Client: My target is the chaperone modulator CbpM from Micromonosporaceae: MPYTLVRSAKTARLSLDAFAADADVHPELLRRLVNLGLIDPYVDSAGQFWFSPTQLSTLARARRLHDGLGLNYAAVGIVLDLLARIDELEAAVRSGRRPARRSPPWT

My starting design is a 63-residue minibinder: MPTLRRILKRAIRKALRRVPPANWKEVLVKILRFVLENGLDEDDDEDVEEFIEEFERFLERFA

A model of the two together, with the target as the first chain:
């Protein structure tokens, strides 16, 4: 992720409490999701968190995995990453493209 | 401060360096199954350290 935090600042308008209210989750769960890396807020110079409304869909996806598969939120992130990478490898096979040898596909 | 997600991704990347690219999908599916079968208890923070140790031990099978 490059310096997209600067670009996200223009759309990251919700405080932690406001975003948690919009998502209908307890603020402490939201803090945990941030600490686990599942939601990536803009962090201002004072260290305060700011969220974009578009991140509501990211949170909803994580909750669906948690609720639907019984996954602890600590595991949700890596499961999403594994699924995405498996899909990428399957798409590369269909197109005849081969994965890079030198670097594993995860960065 | 690395997150659990980043710690696990780093471990997987290290393990895949020893795996031929043709086998990466098969290995990733096995890793996914491990995570789904051995997921963390939501209410037990000590489980995180234990999970990381078990995960790294599991990955050694692909070295």
């Amino acid at each position: 992720m490059p310096y997209t935090l600067v670009r996200s600042a223009k759309t990251a308008r919700l405080s932690l409490d406001a975003f948690a209210a919009d998502a209908d989750v307890h603020p402490e769960l939201l803090r945990r999701l941030v600490n686990l890396g599942l939601i990536d807020p803009y962090v201002d110079s004072a260290g305060q968190f700011w969220f974009s409304p578009t991140q509501l869909s990211t949170l909803a996806r994580a909750r669906r995995l948690h609720d639907g598969l019984g996954l602890n939120y600590a595991a949700v992130g890596i499961v999403l990453d594994l699924l995405a990478r498996i899909d990428e490898l399957e798409a590369a096979v269909r197109s005849g493209r081969r994965p890079a040898r030198r670097s594993p596909p995860w960065t | 401060m690395p997150t659990l997600r980043r710690i696990l991704k780093r471990a997987i990347r290290k393990a895949l360096r020893r795996v031929p690219p043709a086998n990466w999908k098969e290995v990733l599916v096995k890793i996914l199954r491990f995570v789904l079968e051995n997921g963390l208890d939501e209410d037990d923070d000590e489980d995180v350290e234990e999970f990381i140790e078990e995960f790294e031990r599991f990955l050694e099978r692909f070295a």

Where do they meet?

Consultant: Mainly along a target helix offering hydrophobic Ile78, Val79, Leu82 and Ile86 alongside acidic Asp81 and Glu90. The binder lays its first two helices against it. Every structure and binding outcome here is a computed prediction rather than a measurement. Each candidate carries replacements in the binder and is compared with the template, the best design so far.

Client: Loop residue Thr3 touches target Leu36, and first-helix Arg13 hydrogen-bonds to the backbone of target Trp106. With methionine in place of both, would the binder hold more firmly?

Consultant: No, far less firmly, by prediction. No reliable pose emerges, so neither replacement can be singled out.

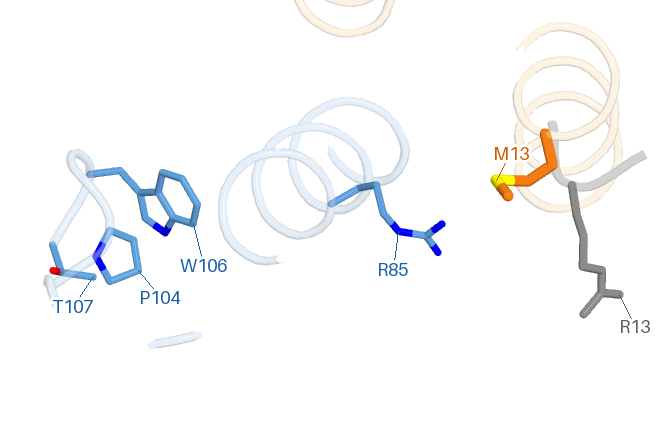
Methionine in place of Arg13 near target Trp106, with the old side chain gray, the new one orange and target residues blue. Here and below, any dashes link polar atoms that lie close in one sampled model; only those that persist from model to model count as bonds in the text.

Client: Second-helix Leu36 rests against target Leu71 and Val79, and loop residue Leu40 against target Asn72. Would arginine in place of Leu36 and tryptophan in place of Leu40 bind better or worse?

Consultant: Far worse in the prediction, with no dependable pose. A charge probably suits that hydrophobic patch poorly, though tryptophan's bulk may also matter.

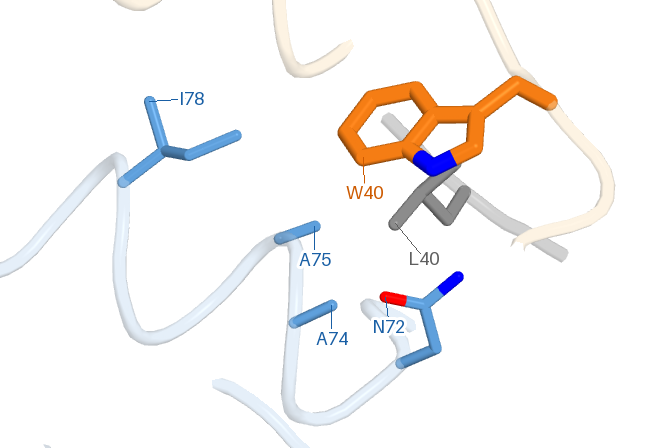
Tryptophan in place of Leu40, near target Asn72 and Ala75.

Client: In the second helix, Val29 touches target Ile86, and Ile31 target Leu82. What follows from isoleucine in place of Val29 and Leu36, with leucine in place of Ile31?

Consultant: Predicted binding weakens, and the pose is uncertain. All three stay hydrophobic, which suggests that side-chain shape matters too.

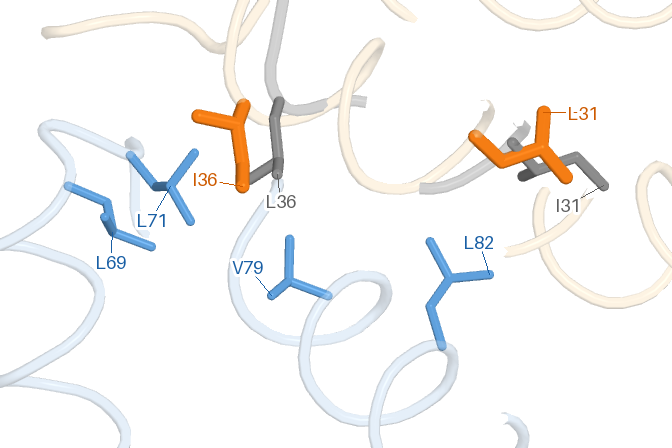
Isoleucine in place of Leu36 and leucine in place of Ile31, near target Val79 and Leu82.

Client: Second-helix Leu28 lies against target Arg85 and Ile86, while loop residue Asp43 grazes target Asn72. Your verdict on tryptophan in place of Leu28 and asparagine in place of Asp43: tighter, looser or the same?

Consultant: Much looser, as modelled, without a trustworthy placement. The large indole ring may not fit where leucine sits.

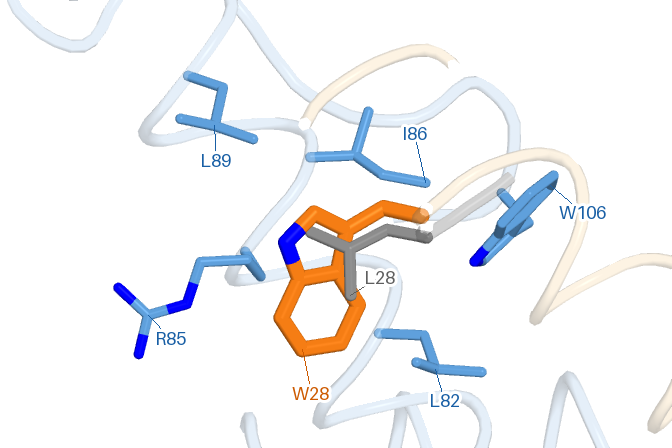
Tryptophan in place of Leu28, near target Arg85 and Ile86.

Client: First-helix Lys9 forms a salt bridge with target Asp81 and touches target Trp106. What do alanine in place of Lys9 and phenylalanine in place of Ile31 do to affinity?

Consultant: They sharply lower predicted affinity and leave the pose unresolved. Alanine lacks lysine's charge and reach, and phenylalanine could crowd target Leu82; either might be responsible.

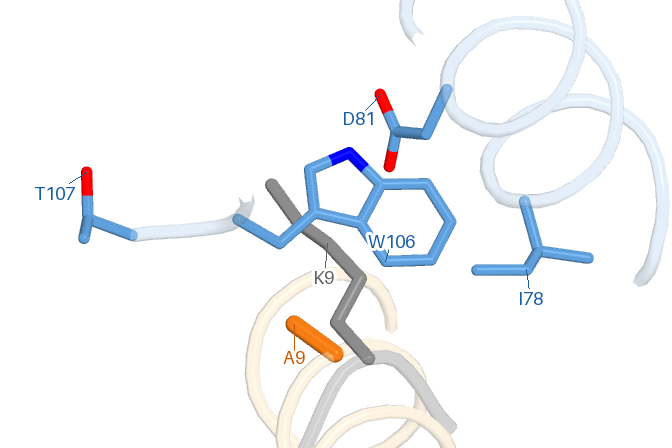
Alanine in place of Lys9, laid onto the earlier pose near target Asp81 and Trp106.

Client: With threonine in place of Ile31 and phenylalanine in place of Leu36, both facing the target's hydrophobic strip, would the binder hold more firmly?

Consultant: No, less firmly, the prediction says. The contacts are uncertain, but threonine may offer too little nonpolar surface, or phenylalanine an awkward shape.

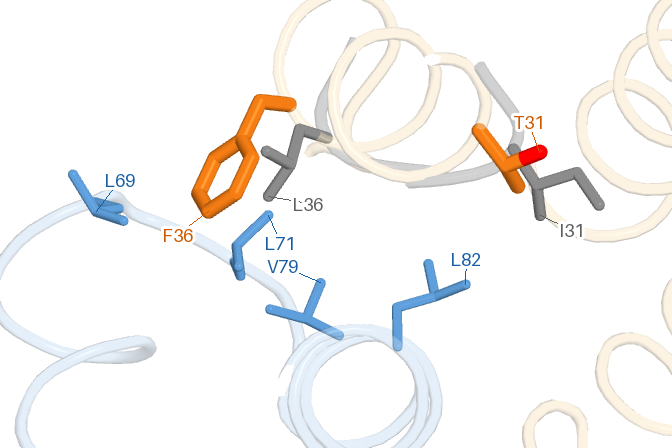
Phenylalanine in place of Leu36 and threonine in place of Ile31, near target Val79 and Leu82.

Client: Second-helix Lys25 touches target Ile86 and pairs with target Glu90. Would leucine in place of Lys25, plus proline in place of Leu40 beside target Asn72, bind better or worse?

Consultant: Better, by prediction, and this becomes the template. Leu25 gives up the salt bridge but nestles against target Ile86, Leu89 and Glu90. Pro40 touches target Asn72 and Ala75, and its backbone hydrogen-bonds to that of Asn72. Added hydrophobic contact, a stiffer loop or both could explain the gain.

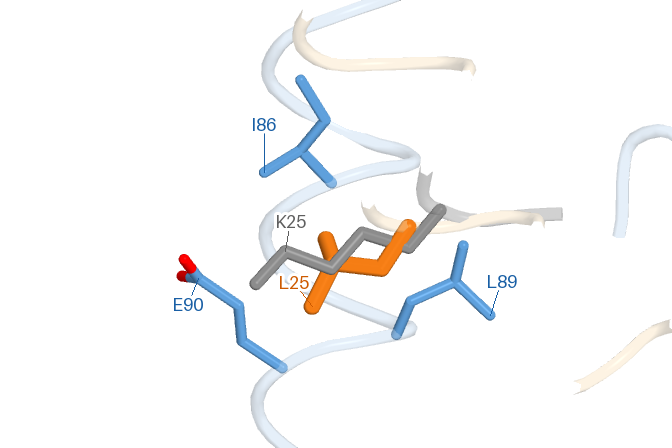
Leucine in place of Lys25, near target Ile86, Leu89 and Glu90.

Client: What follows from isoleucine in place of both that Leu25 and first-helix Arg17, which has no lasting target contact?

Consultant: Predicted binding is essentially unchanged, so the template stays. Ile17 reaches target Pro104, while Ile25 loses steady contact and binder Lys9 loses its salt bridge. Gains and losses may cancel.

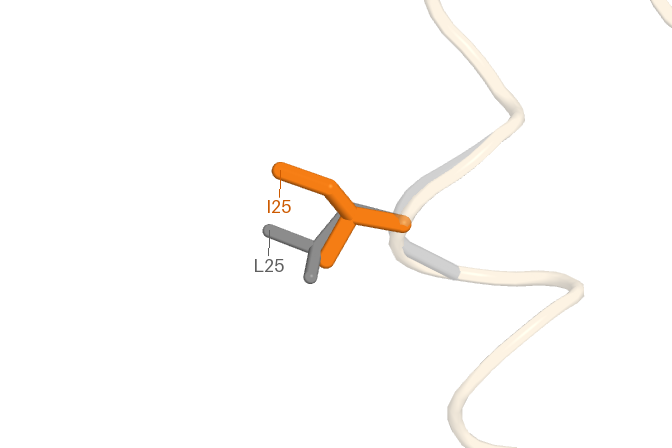
Isoleucine in place of Leu25, with the old binder laid onto the new pose and no target residue close enough to draw.

Client: Lys9 now meets target Ile78, Asp81 and Trp106, Arg13 target Trp106, and Val29 target Ile86. Your verdict on arginine in place of Lys9 and Val29, with glutamate in place of Arg13?

Consultant: Tighter, as computed, and all three carry forward. Arg9 keeps the bridge to target Asp81, Glu13 only brushes target Trp106, and Arg29 forms a salt bridge with target Glu90. Giving that acid a partner again plausibly helps, though its effect is not isolated.

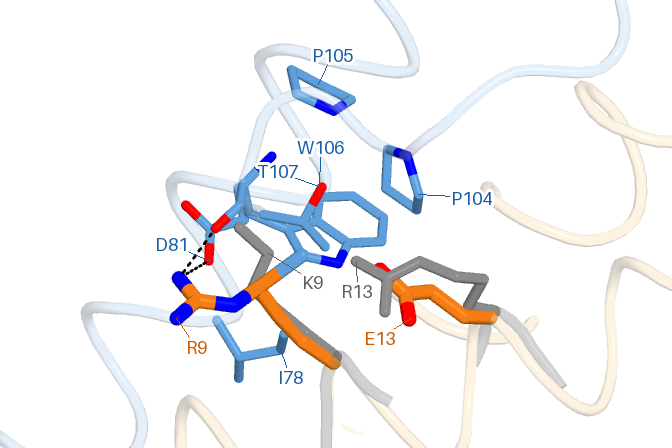
Arginine in place of Lys9 and glutamate in place of Arg13, near target Asp81 and Trp106.

Client: Thr3 skims target Asn35 and Leu36, and Leu25 still lies against target Ile86, Leu89 and Glu90. What do alanine in place of Thr3 and phenylalanine in place of Leu25 do to affinity?

Consultant: Expected affinity drops steeply, and no convincing pose remains. A rigid ring may fit poorly at position 25, although alanine could contribute.

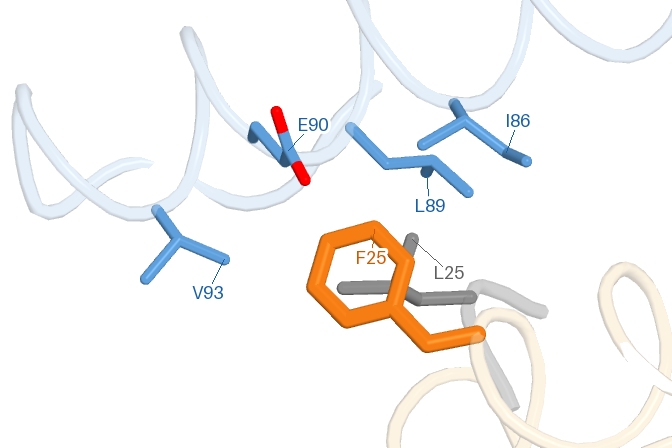
Phenylalanine in place of Leu25, near target Ile86 and Leu89.

Client: First-helix Arg5 pairs with target Asp81 and hydrogen-bonds to the backbone of target Gly37, while Asp43 now pairs with target Arg32. With methionine in place of Arg5 and isoleucine in place of Asp43, would the binder hold more firmly?

Consultant: No, the predicted hold is far weaker, and the placement doubtful. Neither new side chain can form a salt bridge, which is the likely cost.

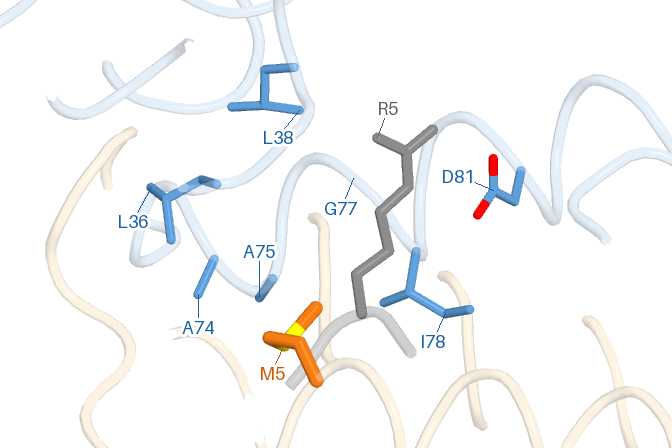
Methionine in place of Arg5, laid onto the earlier pose near target Gly77 and Asp81.

Client: Second-helix Leu32 contacts target Val79, Leu82, Leu83 and Ile86. Would serine in place of Leu32, with tyrosine in place of Arg5, bind better or worse?

Consultant: Far worse, as modelled. Ser32 retains only target Leu82. Tyr5 touches target Gly77 and Ile78 and hydrogen-bonds to target Asp81, but the salt bridge and backbone bond are gone. New contacts from binder Glu42, including a bridge to target Arg32, apparently cannot compensate.

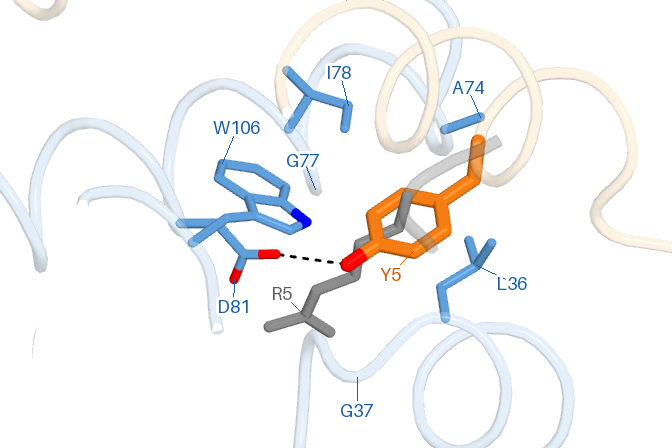
Tyrosine in place of Arg5, near target Gly77, Ile78 and Asp81.

Client: Arg9 pairs with target Asp81, binder Leu36 touches target Val79, and loop residue Asp41 has no regular partner. What follows from glutamate in place of Arg9 and Asp41, with asparagine in place of Leu36?

Consultant: Computed binding becomes much weaker, with no settled pose. Glu9 may repel target Asp81, and polar asparagine probably suits the hydrophobic patch poorly.

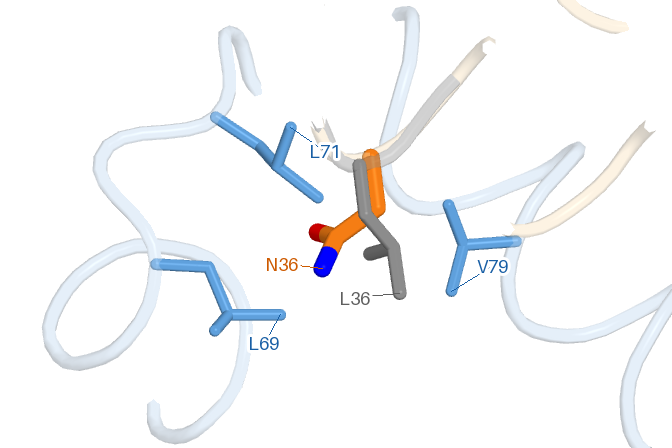
Asparagine in place of Leu36, laid onto the earlier pose near target Leu71 and Val79.

Client: First-helix Leu4 touches target Ala74. Your verdict on phenylalanine in place of Leu4, lysine in place of Arg5 and arginine in place of Leu25?

Consultant: Much looser, by prediction, and the contacts cannot be trusted. Lysine keeps the charge but may miss arginine's spread of hydrogen bonds; the other replacements could matter as much.

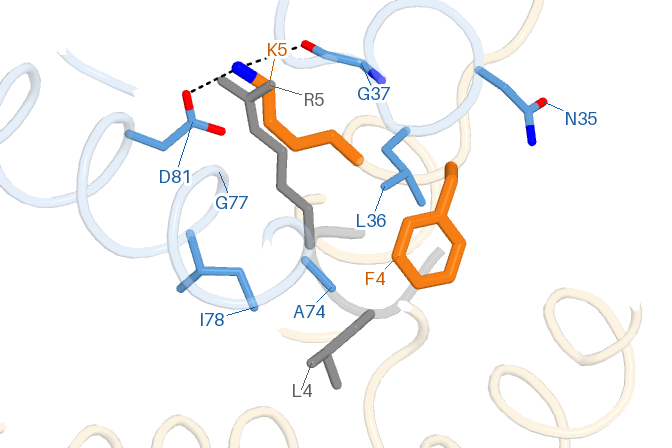
Lysine in place of Arg5 and phenylalanine in place of Leu4, near target Gly37, Ala74 and Asp81.

Client: Arg5 and Arg9 share target Asp81. What do methionine in place of Arg5, alanine in place of Arg9 and tyrosine in place of the unengaged Arg17 do to affinity?

Consultant: They greatly lower modelled affinity, leaving no credible pose. Removing both of that acid's positive partners is a likely cause.

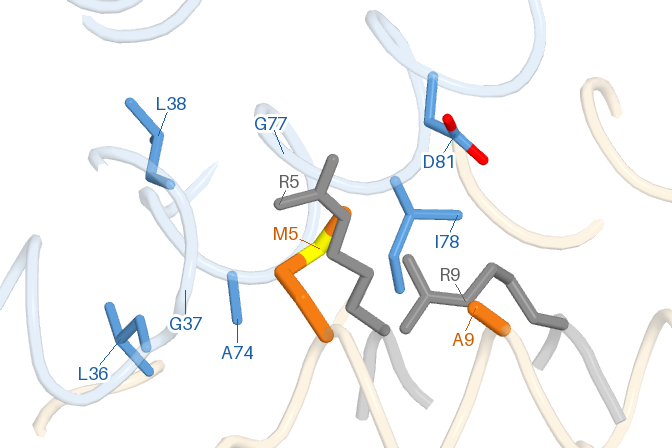
Methionine in place of Arg5 and alanine in place of Arg9, near target Ile78 and Asp81.

Client: Take proline in place of Leu4, beside target Ala74, and glutamate in place of second-helix Asn23, which lacks steady target contact. Would the binder hold more firmly?

Consultant: Yes, more firmly in the prediction, making this the template. Pro4 rests against target Leu36, Glu23 stays unengaged, and binder Asp43 regains packing against target Arg32. Proline often suits a helix's first turn and may steady this one, but the contacts alone don't explain the gain.

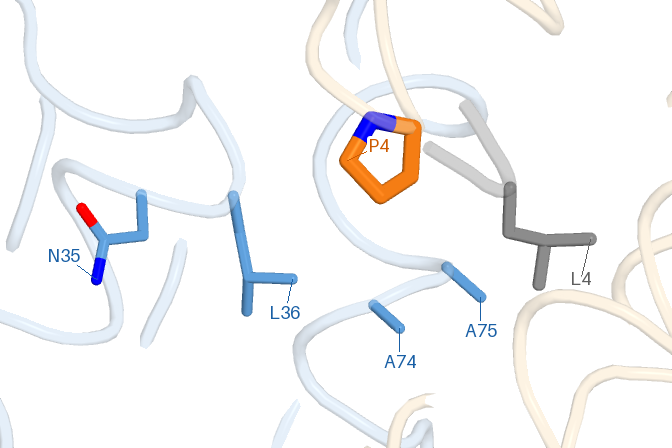
Proline in place of Leu4, near target Leu36 and Ala74.

Client: Arg5 now also hydrogen-bonds to the backbone of target Gly77, Leu25 keeps its partners, and second-helix Pro21 has none. Would histidine in place of Arg5, phenylalanine in place of Pro21 and tryptophan in place of Leu25 bind better or worse?

Consultant: Far worse, as computed, with the arrangement unclear. Short, mostly neutral histidine probably cannot stand in for arginine, and tryptophan may be too bulky.

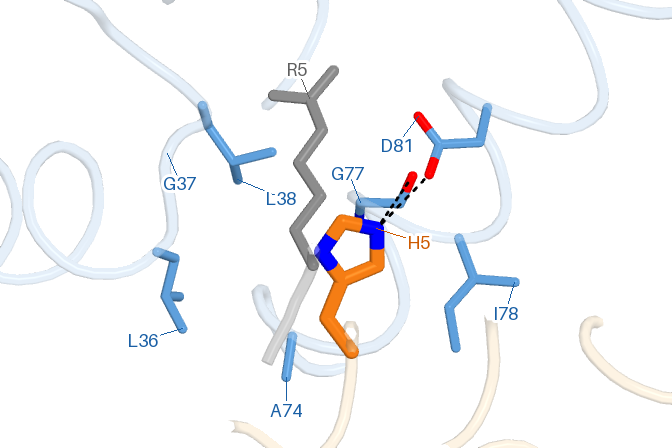
Histidine in place of Arg5, near target Gly37, Gly77 and Asp81.

Client: First-helix Leu8 touches target Ile78, and third-helix Val48 just reaches target Ala74. What follows from alanine in place of Leu8 and isoleucine in place of Val48?

Consultant: Expected binding holds about steady, so the template stays. Ala8 still touches target Ile78, though binder Ile12 no longer does, and Ile48 settles against target Ala74, perhaps offsetting that loss.

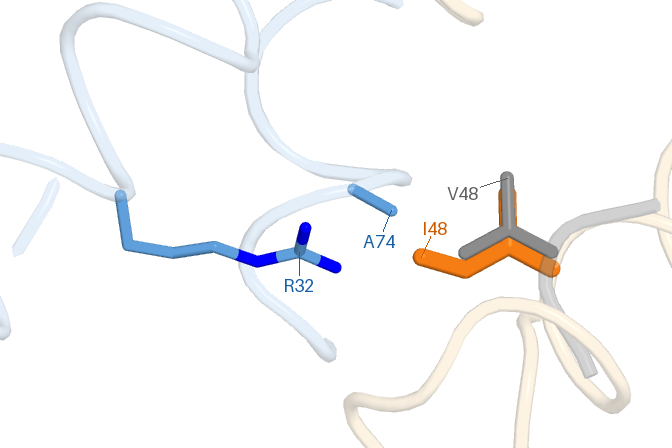
Isoleucine in place of Val48, near target Arg32 and Ala74.

Client: Which design is best overall?

Consultant: The one carrying Pro4, Arg9, Glu13, Glu23, Leu25, Arg29 and Pro40. It has a confidently modelled interface and is predicted to bind far better than the start: MPTPRRILRRAIEKALRRVPPAEWLEVLRKILRFVLENGPDEDDDEDVEEFIEEFERFLERFA

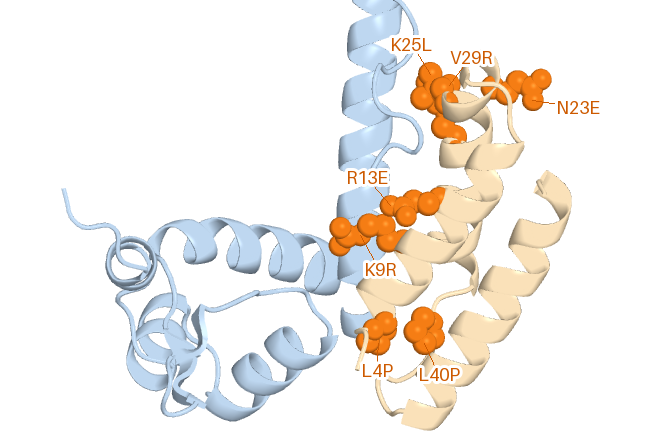
The final complex, with the target pale blue, the binder pale orange and side chains that differ from the start as orange spheres.

Client: So what does this target want from a binder?

Consultant: The predictions favor aliphatic side chains along its hydrophobic strip, flanked by positive charges. Binder Ile12, Leu28, Ile31, Leu32, Val35 and Leu36 cover target Ile78, Val79, Leu82 and Ile86, and binder Leu25 extends that cover to target Leu89. Binder Arg5 and Arg9 pair with target Asp81, and binder Arg29 with target Glu90. At the edges, prolines suit binder positions 4 and 40, and an acid at 43 meets target Arg32.

Because replacements always come in groups, individual roles remain inferences. Still, the predictions argue against replacing binder Arg5, removing the positive charge at 9, putting polar residues at 31, 32 or 36, and placing aromatic rings at 25, 28, 31 or 36.